A nanobody on a bacterial STAS/SEC14 domain-containing protein, one substitution at a time

The target is a bacterial STAS/SEC14 domain-containing protein.
Target sequence: MAIAFNYIVENDLFRVKASGKDENLEEVNAYGMVIIKAALDHGSVRVLCDESCLEYSLGTIDTFESARFISQHAPKIAKIAILCRAEDFDTAIFWETVAVNRGLQVRVFNRADKAEEWLNIS
Starting nanobody: DVQLQASGGGSVQAGGSLRLSCVASQNISRFVFMGWYRQVPGSQRERVALIYGDRTNYAGSVEGRFTISRDNAKNSIYLQMNNLKPEDSAVYYCRAGGFRSYWGQGTQVTVSS

This is the structural model for those sequences.
């Protein structure tokens, strides 16, 4: 099952809703590039990626490479919250650590209220 | 190459407290995260608590009752477990994670009614 997603722009907030299963690095990077380009085109400085319906299935090497690739292309000024399934949180923390070490303002969450609080969405 | 030694388990009545310890054979500042997991027979291990950077994360079933902490000088993490319930009974494992993961042997926690 591939990654299905859509996004909407609300003022300076970019919202993504994704579902399905991330099964390979190429698909994950393609999804990420679409989101990055769209956020850049709209000048979004706050990004909420709701991936709570997306199953993470990348191995450790591909997870590392995904974080490295996205960090190379994503805008460093944007504040990015990623909401994941509770059972994927360990993988998400590893991804976050790699991305943060490469300069992204990103944080992963397994609760929507915490993600919105971090982005200052009242 | 990394050895994790978990200890502090035991038997306690419901409402009681226990403190688990996990000592690593290497400097724990090297790991991306450390944490506690638990497993009952026939089930998969489930995350209980993680510590990473200056942050912590807890399973909803233990939030407010359990506290994870870290002491870099002693290469250790701890799990303070308060207001224990029978459903907290399990083998508790510590984990050090990153590019590779390392697991301790586990320590049994038994909470009786």
């Amino acid at each position: 099952m591939a990654i299905a997603f859509n996004y909407i722009v609300e003022n300076d907030l970019f919202r993504v809703k994704a579902s399905g299963k991330d099964e390979n690095l190429e698909e994950v990077n393609a999804y990420g590039m679409v989101i990055i380009k769209a956020a850049l085109d709209h000048g979004s400085v706050r990004v909420l990626c709701d991936e709570s319906c997306l199953e993470y299935s990348l191995g450790t090497i591909d997870t590392f490479e995904s974080a490295r690739f996205i960090s190379q292309h994503a805008p460093k000024i944007a504040k990015i919250a990623i909401l994941c399934r509770a059972e994927d949180f360990d993988t998400a923390i590893f991804w976050e650590t790699v991305a943060v070490n490469r300069g992204l303002q990103v944080r992963v969450f397994n609760r929507a209220d915490k993600a919105e609080e971090w982005l200052n969405i009242s | 190459d990394v050895q994790l030694q978990a200890s502090g388990g035991g038997s306690v009545q419901a409402g009681g407290s226990l403190r688990l310890s996990c000592v690593a054979s290497q400097n724990i500042s090297r790991f991306v995260f450390m944490g506690w997991y638990r497993q009952v027979p026939g089930s998969q291990r489930e995350r209980v608590a993680l510590i990473y950077g200056d942050r912590t994360n807890y399973a909803g079933s233990v939030e407010g009752r359990f506290t994870i902490s870290r002491d870099n000088a002693k290469n250790s993490i701890y799990l303070q477990m308060n207001n224990l319930k029978p459903e907290d009974s399990a083998v508790y494992y510590c984990r050090a994670g990153g590019f590779r993961s390392y697991w301790g042997q586990g320590t049994q926690v038994t909470v009786s009614s």
The structures and binding effects described here are computed, and however plausible they look, none has been measured.

1. What happens when the binder's R95→Y substitution removes a charge from the third loop, CDR3? (Numbers simply count along each chain.) In the starting design, R95 forms a salt bridge with the target's D90, on a helix. The variant is predicted to bind far worse, so the start remains the current lead. The model no longer places the binder with confidence, leaving no new contacts to read. A likely reason is that tyrosine has no positive charge to offer the acidic D90.

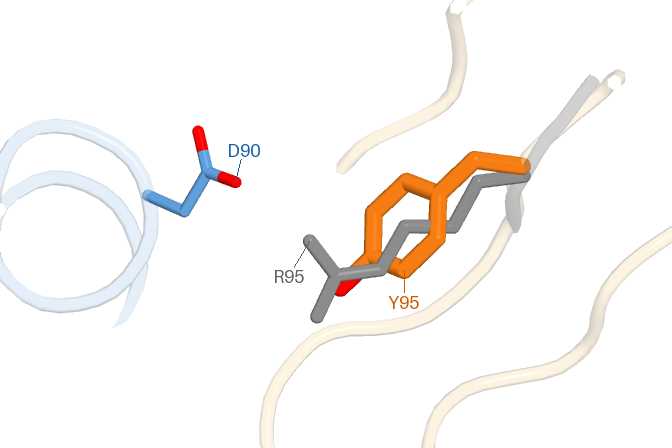
Close-up of R95→Y laid onto the earlier design's pose, with the old side chain in gray, the new one in orange and the target's D90 in blue. Here and below, any dashes link polar atoms that lie close in one sampled model; the discussion ignores those that don't recur across predictions.

2. Can a larger aromatic ring serve at position 52, in CDR2? The substitution is Y52→W, and the binder's Y52 packs against F89 and I93 on the target's helix. With tryptophan there, the design is predicted to bind far better and becomes the current lead. W52 keeps both of those contacts and adds a hydrogen bond to the target's E96. Elsewhere, the binder's R47 gains a salt bridge with D90, R55 a hydrogen bond to the backbone of V108, and E63 a salt bridge with K114. Tryptophan probably helps by pairing a broad ring with a polar group.

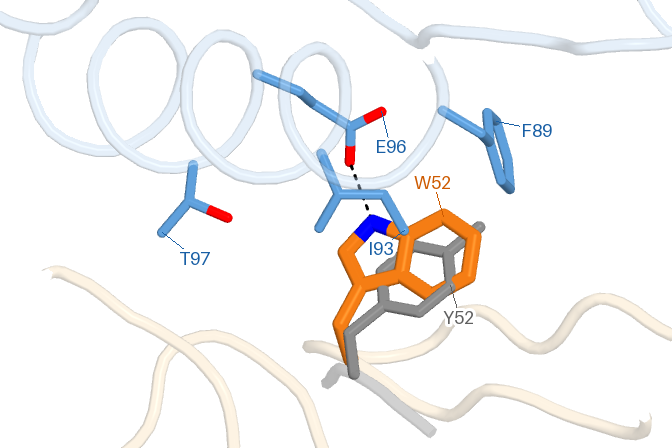
Close-up of Y52→W with the target's F89, I93, E96 and T97.

3. What do two neighboring CDR3 substitutions, G97→K/F99→L, do together? The binder's G97 has no lasting contact with the target, while F99 packs against T60, F64 and F94. The pair is predicted to bind better, and it is carried forward as the current lead. Yet neither K97 nor L99 shows a steady contact in this model, and the binder's V32 loses its packing on T97. The contacts don't explain the gain, and the two effects cannot be separated.

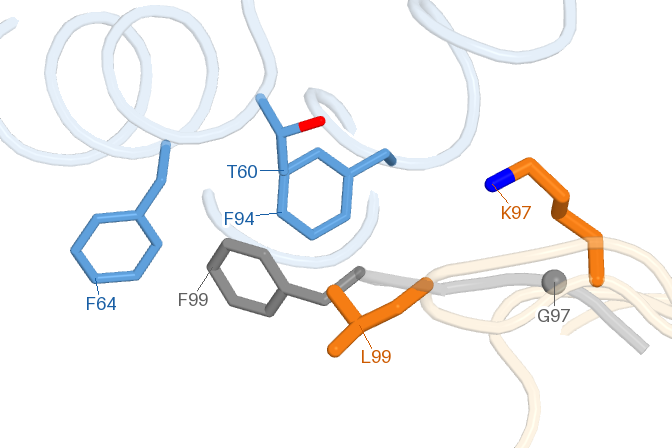
Close-up of G97→K and F99→L with the target's T60, F64 and F94.

4. Is one positive charge as good as another at position 55? The substitutions are R55→K/Y58→S, both in CDR2. The binder's R55 has a salt bridge with E96, packs on R107 despite their like charges, and hydrogen-bonds to the backbone of V108; Y58 only grazes R111. The pair is predicted to bind far worse and is dropped. No reliable placement emerges, so the new contacts are unknown. Lysine keeps the charge but is less able to make several polar contacts at once, which may matter here, though Y58→S could contribute.

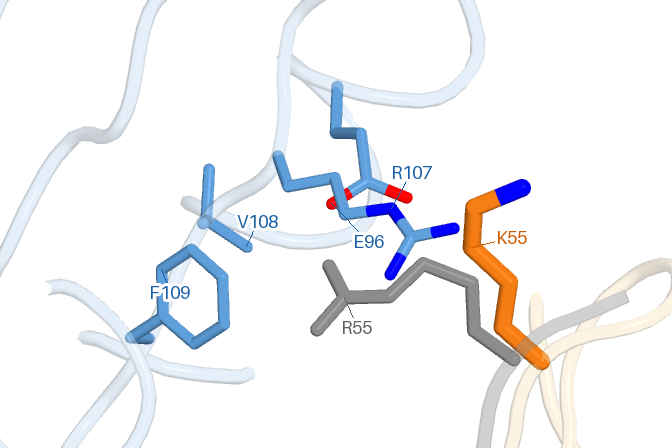
Close-up of R55→K laid onto the earlier design's pose, with the target's E96, R107, V108 and F109.

5. What if the charge at that position is reversed? This round combines R55→E/N57→L. R55 holds the contacts just described, and the binder's N57 packs on F89 and hydrogen-bonds to N110. The double variant is predicted to bind far worse, and the current lead stands. Again the model settles on no dependable pose. Glutamate would probably repel the target's E96, but the change at 57 is not tested separately.

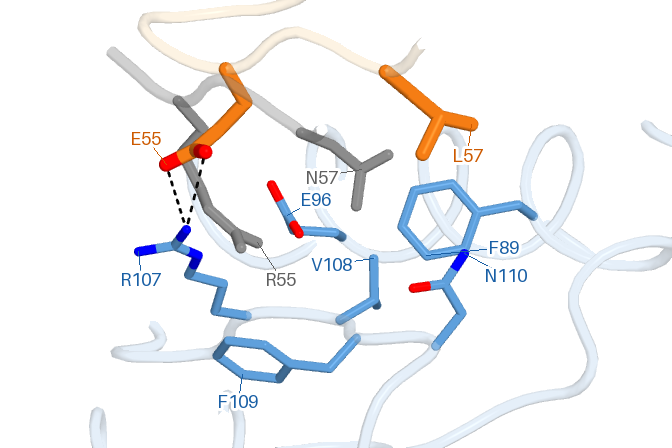
Close-up of R55→E and N57→L with the target's F89, E96, R107, V108, F109 and N110.

6. Does lysine at 55 fare differently beside another partner? Here the substitutions are R55→K/Y58→N. The starting contacts match those of round 4: R55 engages E96, R107 and V108, while Y58 makes only a glancing contact with R111. This version, too, is predicted to bind far worse and is set aside. With no trustworthy pose, there are no new contacts to compare. R55→K is common to both rounds, which makes it a suspect, but it is never tried alone.

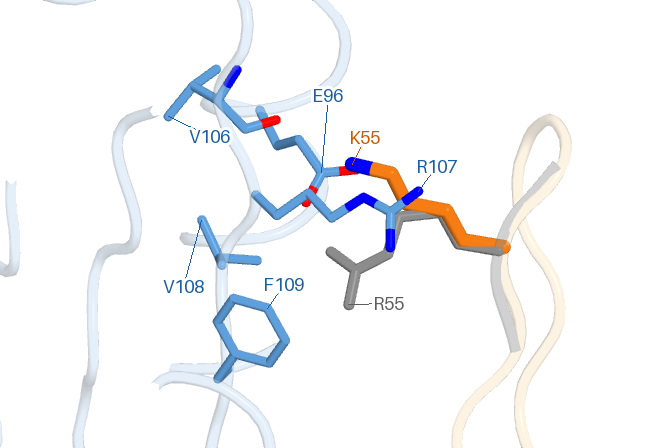
Close-up of R55→K laid onto the earlier design's pose, with the target's E96, V106, R107, V108 and F109.

7. Could a large aromatic side chain take over from the arginine? R55→W is tried by itself, replacing the residue that bridges to E96, packs on R107 and bonds to the backbone of V108. It is predicted to bind far worse, leaving the current lead in place. The modelled placement is too uncertain to give contacts. Because this is a single substitution, the loss belongs to position 55, and the likeliest reason is the missing positive charge opposite E96.

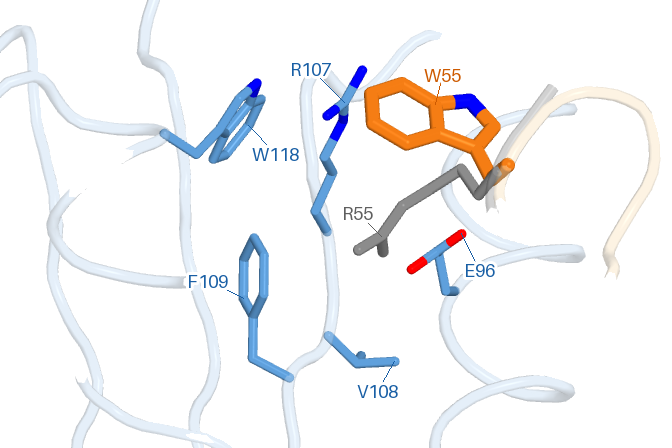
Close-up of R55→W laid onto the earlier design's pose, with the target's E96, R107, V108, F109 and W118.

8. Would a small polar residue do at 55? The pair is R55→N/N57→D, which touches the same R55 contacts and N57's packing on F89 and hydrogen bond to N110. It is predicted to bind worse, though not drastically so, and is not kept. N55 hydrogen-bonds to E96 and still packs on R107, but its bond to V108 is gone. D57 keeps F89 and loses N110, while the binder's T56 gains a hydrogen bond to R107 through its own backbone. Uncharged asparagine can replace the salt bridge only with a hydrogen bond, a plausible cost, although D57 may share the blame.

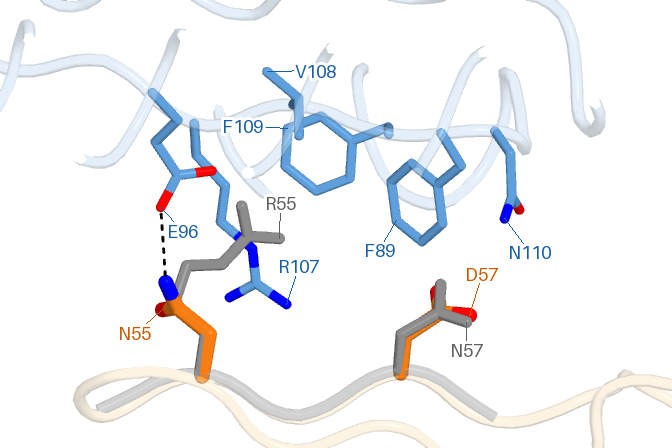
Close-up of R55→N and N57→D with the target's F89, E96, R107, V108, F109 and N110.

9. What does a longer hydrophobic side chain do in CDR1? The substitutions are V32→M/S101→D. The binder's V32 packs on I93 and F94, and S101, in CDR3, has no steady target contact. Together they are predicted to bind better, giving a new current lead. M32 packs on F94, T97 and V98, and its backbone hydrogen-bonds to T97; D101 still touches nothing steadily. The binder's F33 gains F94, Y37 a hydrogen bond to D90, and L50 packing on I93, while N57 loses N110 and E63 its salt bridges with R111 and K114. Methionine's extra length probably helps it reach more of the helix, but the pair is not split.

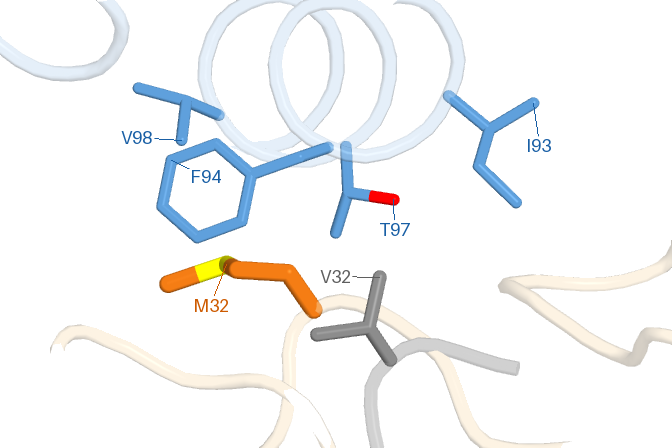
Close-up of V32→M with the target's I93, F94, T97 and V98.

10. Does position 97 need the whole lysine? K97→T shortens it. In the current lead, the binder's K97 hydrogen-bonds to the target's T60 and packs on T60 and F94. The variant is predicted to bind far worse and goes no further. T97 just brushes F94 and has lost T60, probably because threonine is too short.

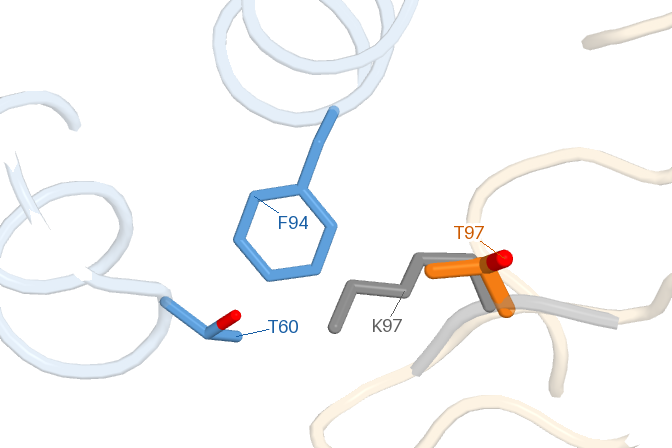
Close-up of K97→T with the target's T60 and F94.

11. If length matters, could an aromatic ring fill the same spot? K97→F replaces the lysine that contacts T60 and F94. It, too, is predicted to bind far worse, and the lysine stays. F97 packs on D90 instead. The binder's L99 picks up F94 and E63 regains salt bridges with R111 and K114, but M32 loses its backbone bond to T97 and its packing on V98, and F33 loses D90. Phenylalanine's side chain cannot hydrogen-bond to T60, which is one likely part of the loss.

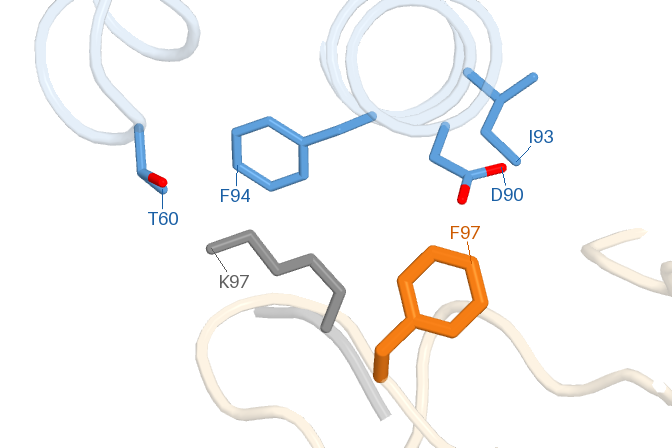
Close-up of K97→F with the target's T60, D90, I93 and F94.

12. How much does a small trim in CDR2 matter? The substitutions are L50→V/D54→E. The binder's L50 packs on F89 and I93, and D54 lightly touches R107. The result is predicted to bind about equally well, so the current lead is retained. V50 keeps I93 but loses F89, and E54 has no steady contact. Valine is smaller but still hydrophobic, which may be why so little changes.

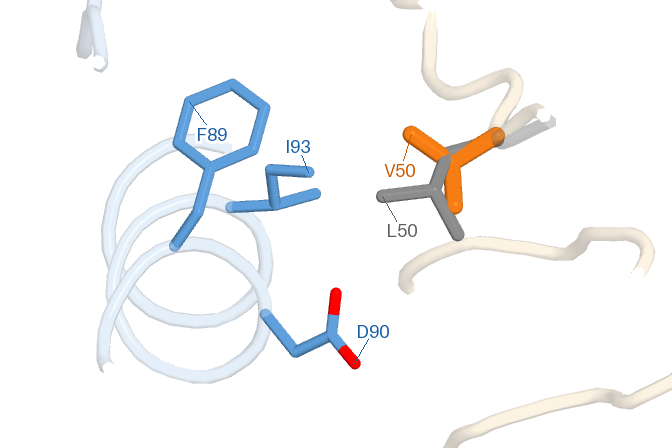
Close-up of L50→V with the target's F89, D90 and I93.

13. What does one added hydroxyl do in CDR1, alongside a trim in CDR3? The pair is F33→Y/L99→V. The binder's F33 packs on D90, I93 and F94, and L99 packs on F64. The combination is predicted to bind far worse and is rejected. Y33 gains a hydrogen bond to D90 but loses F94, and V99 loses F64. The binder's M32 gives up T97, V98 and its backbone bond, turning to I93, while N57 regains N110 and E63 regains R111. Lost hydrophobic packing seems the likelier cost, but the two substitutions cannot be told apart.

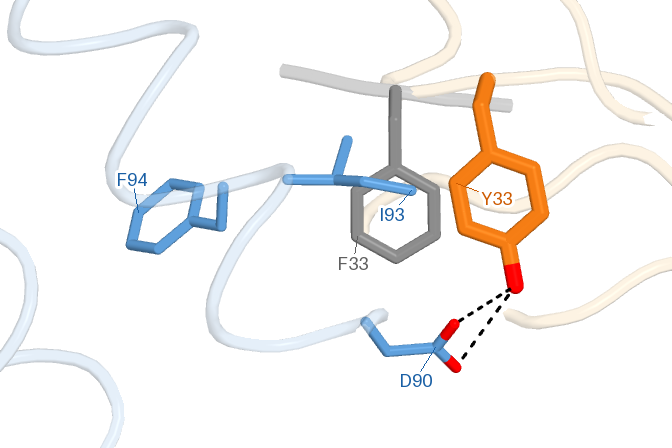
Close-up of F33→Y with the target's D90, I93 and F94.

14. Can a small polar residue stand in for R95? R95→S tests the position whose arginine forms a salt bridge with the target's D90. It is predicted to bind far worse, and the arginine remains. S95 makes no steady contact. The binder's K97 now bridges to D90, giving up its bond to T60 and its packing on F94; L99 also loses F64, though E63 gains R111. Serine has no charge for D90, and K97 appears to fill in at the expense of its own contacts.

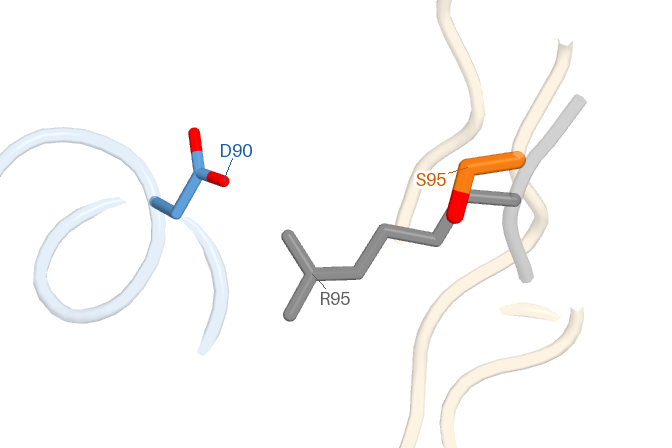
Close-up of R95→S with the target's D90.

15. Does position 52 need an aromatic ring, or only a hydrophobic side chain? W52→L replaces a tryptophan that packs on F89, I93 and E96 and hydrogen-bonds to E96. The variant is predicted to bind far worse, so tryptophan is kept. The model offers no secure pose to inspect. Leucine is smaller and cannot make a side-chain hydrogen bond, either of which could account for the drop.

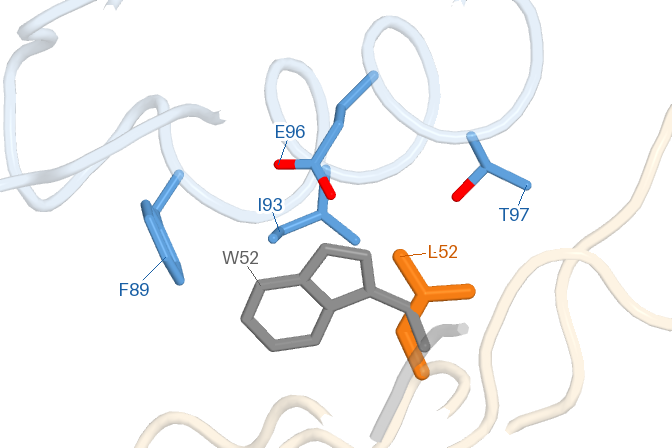
Close-up of W52→L with the target's F89, I93, E96 and T97.

16. Is there room for more bulk at the tip of CDR3? The substitutions are G98→R/L99→W. The binder's G98 only skims T60 and F94, and L99 packs on F64. Together they are predicted to bind worse, and the current lead is unchanged. R98 gains nothing firm, and W99 packs on both T60 and F64, but M32 loses V98 and F33 loses F94. The added bulk may disturb those neighbors, though which substitution is responsible remains open.

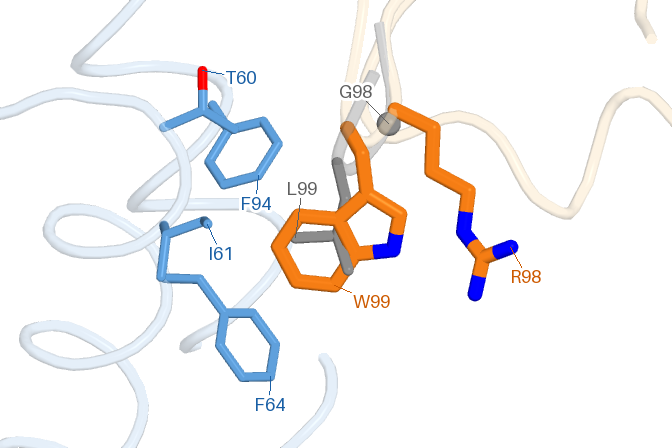
Close-up of G98→R and L99→W with the target's T60, I61, F64 and F94.

The overall best is the round 9 design, which carries V32→M, Y52→W, G97→K, F99→L and S101→D and is predicted to bind far better than the start.
Final nanobody: DVQLQASGGGSVQAGGSLRLSCVASQNISRFMFMGWYRQVPGSQRERVALIWGDRTNYAGSVEGRFTISRDNAKNSIYLQMNNLKPEDSAVYYCRAKGLRDYWGQGTQVTVSS

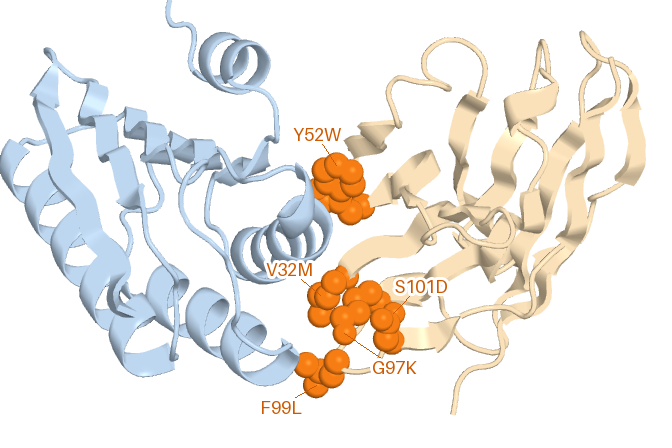
The whole final complex, with the target in pale blue, the binder in pale orange and the side chains that differ from the start as orange spheres.

What does this target want from a binder? The predictions favor a hydrophobic surface against the target's F89, I93 and F94, flanked by well-placed charges. The clearest lessons come from single substitutions. Position 95 wants arginine to meet D90, since tyrosine and serine both fail badly. Position 52 wants tryptophan, ahead of both tyrosine and leucine. Position 97, once lysine is there, does poorly with either threonine or phenylalanine, so length and a polar end both seem useful. Position 55 favors arginine near E96 and V108: tryptophan alone is costly, and lysine, glutamate and asparagine also lose, though always with a second change.

Other lessons are looser. Methionine at 32, leucine at 99 and phenylalanine at 33 look favorable, but each was tested only in company. Position 50 seems to tolerate leucine or valine. The predictions advise against giving up the positive charges facing D90 and E96, shrinking the ring at 52, or trusting a new contact that costs its neighbors theirs.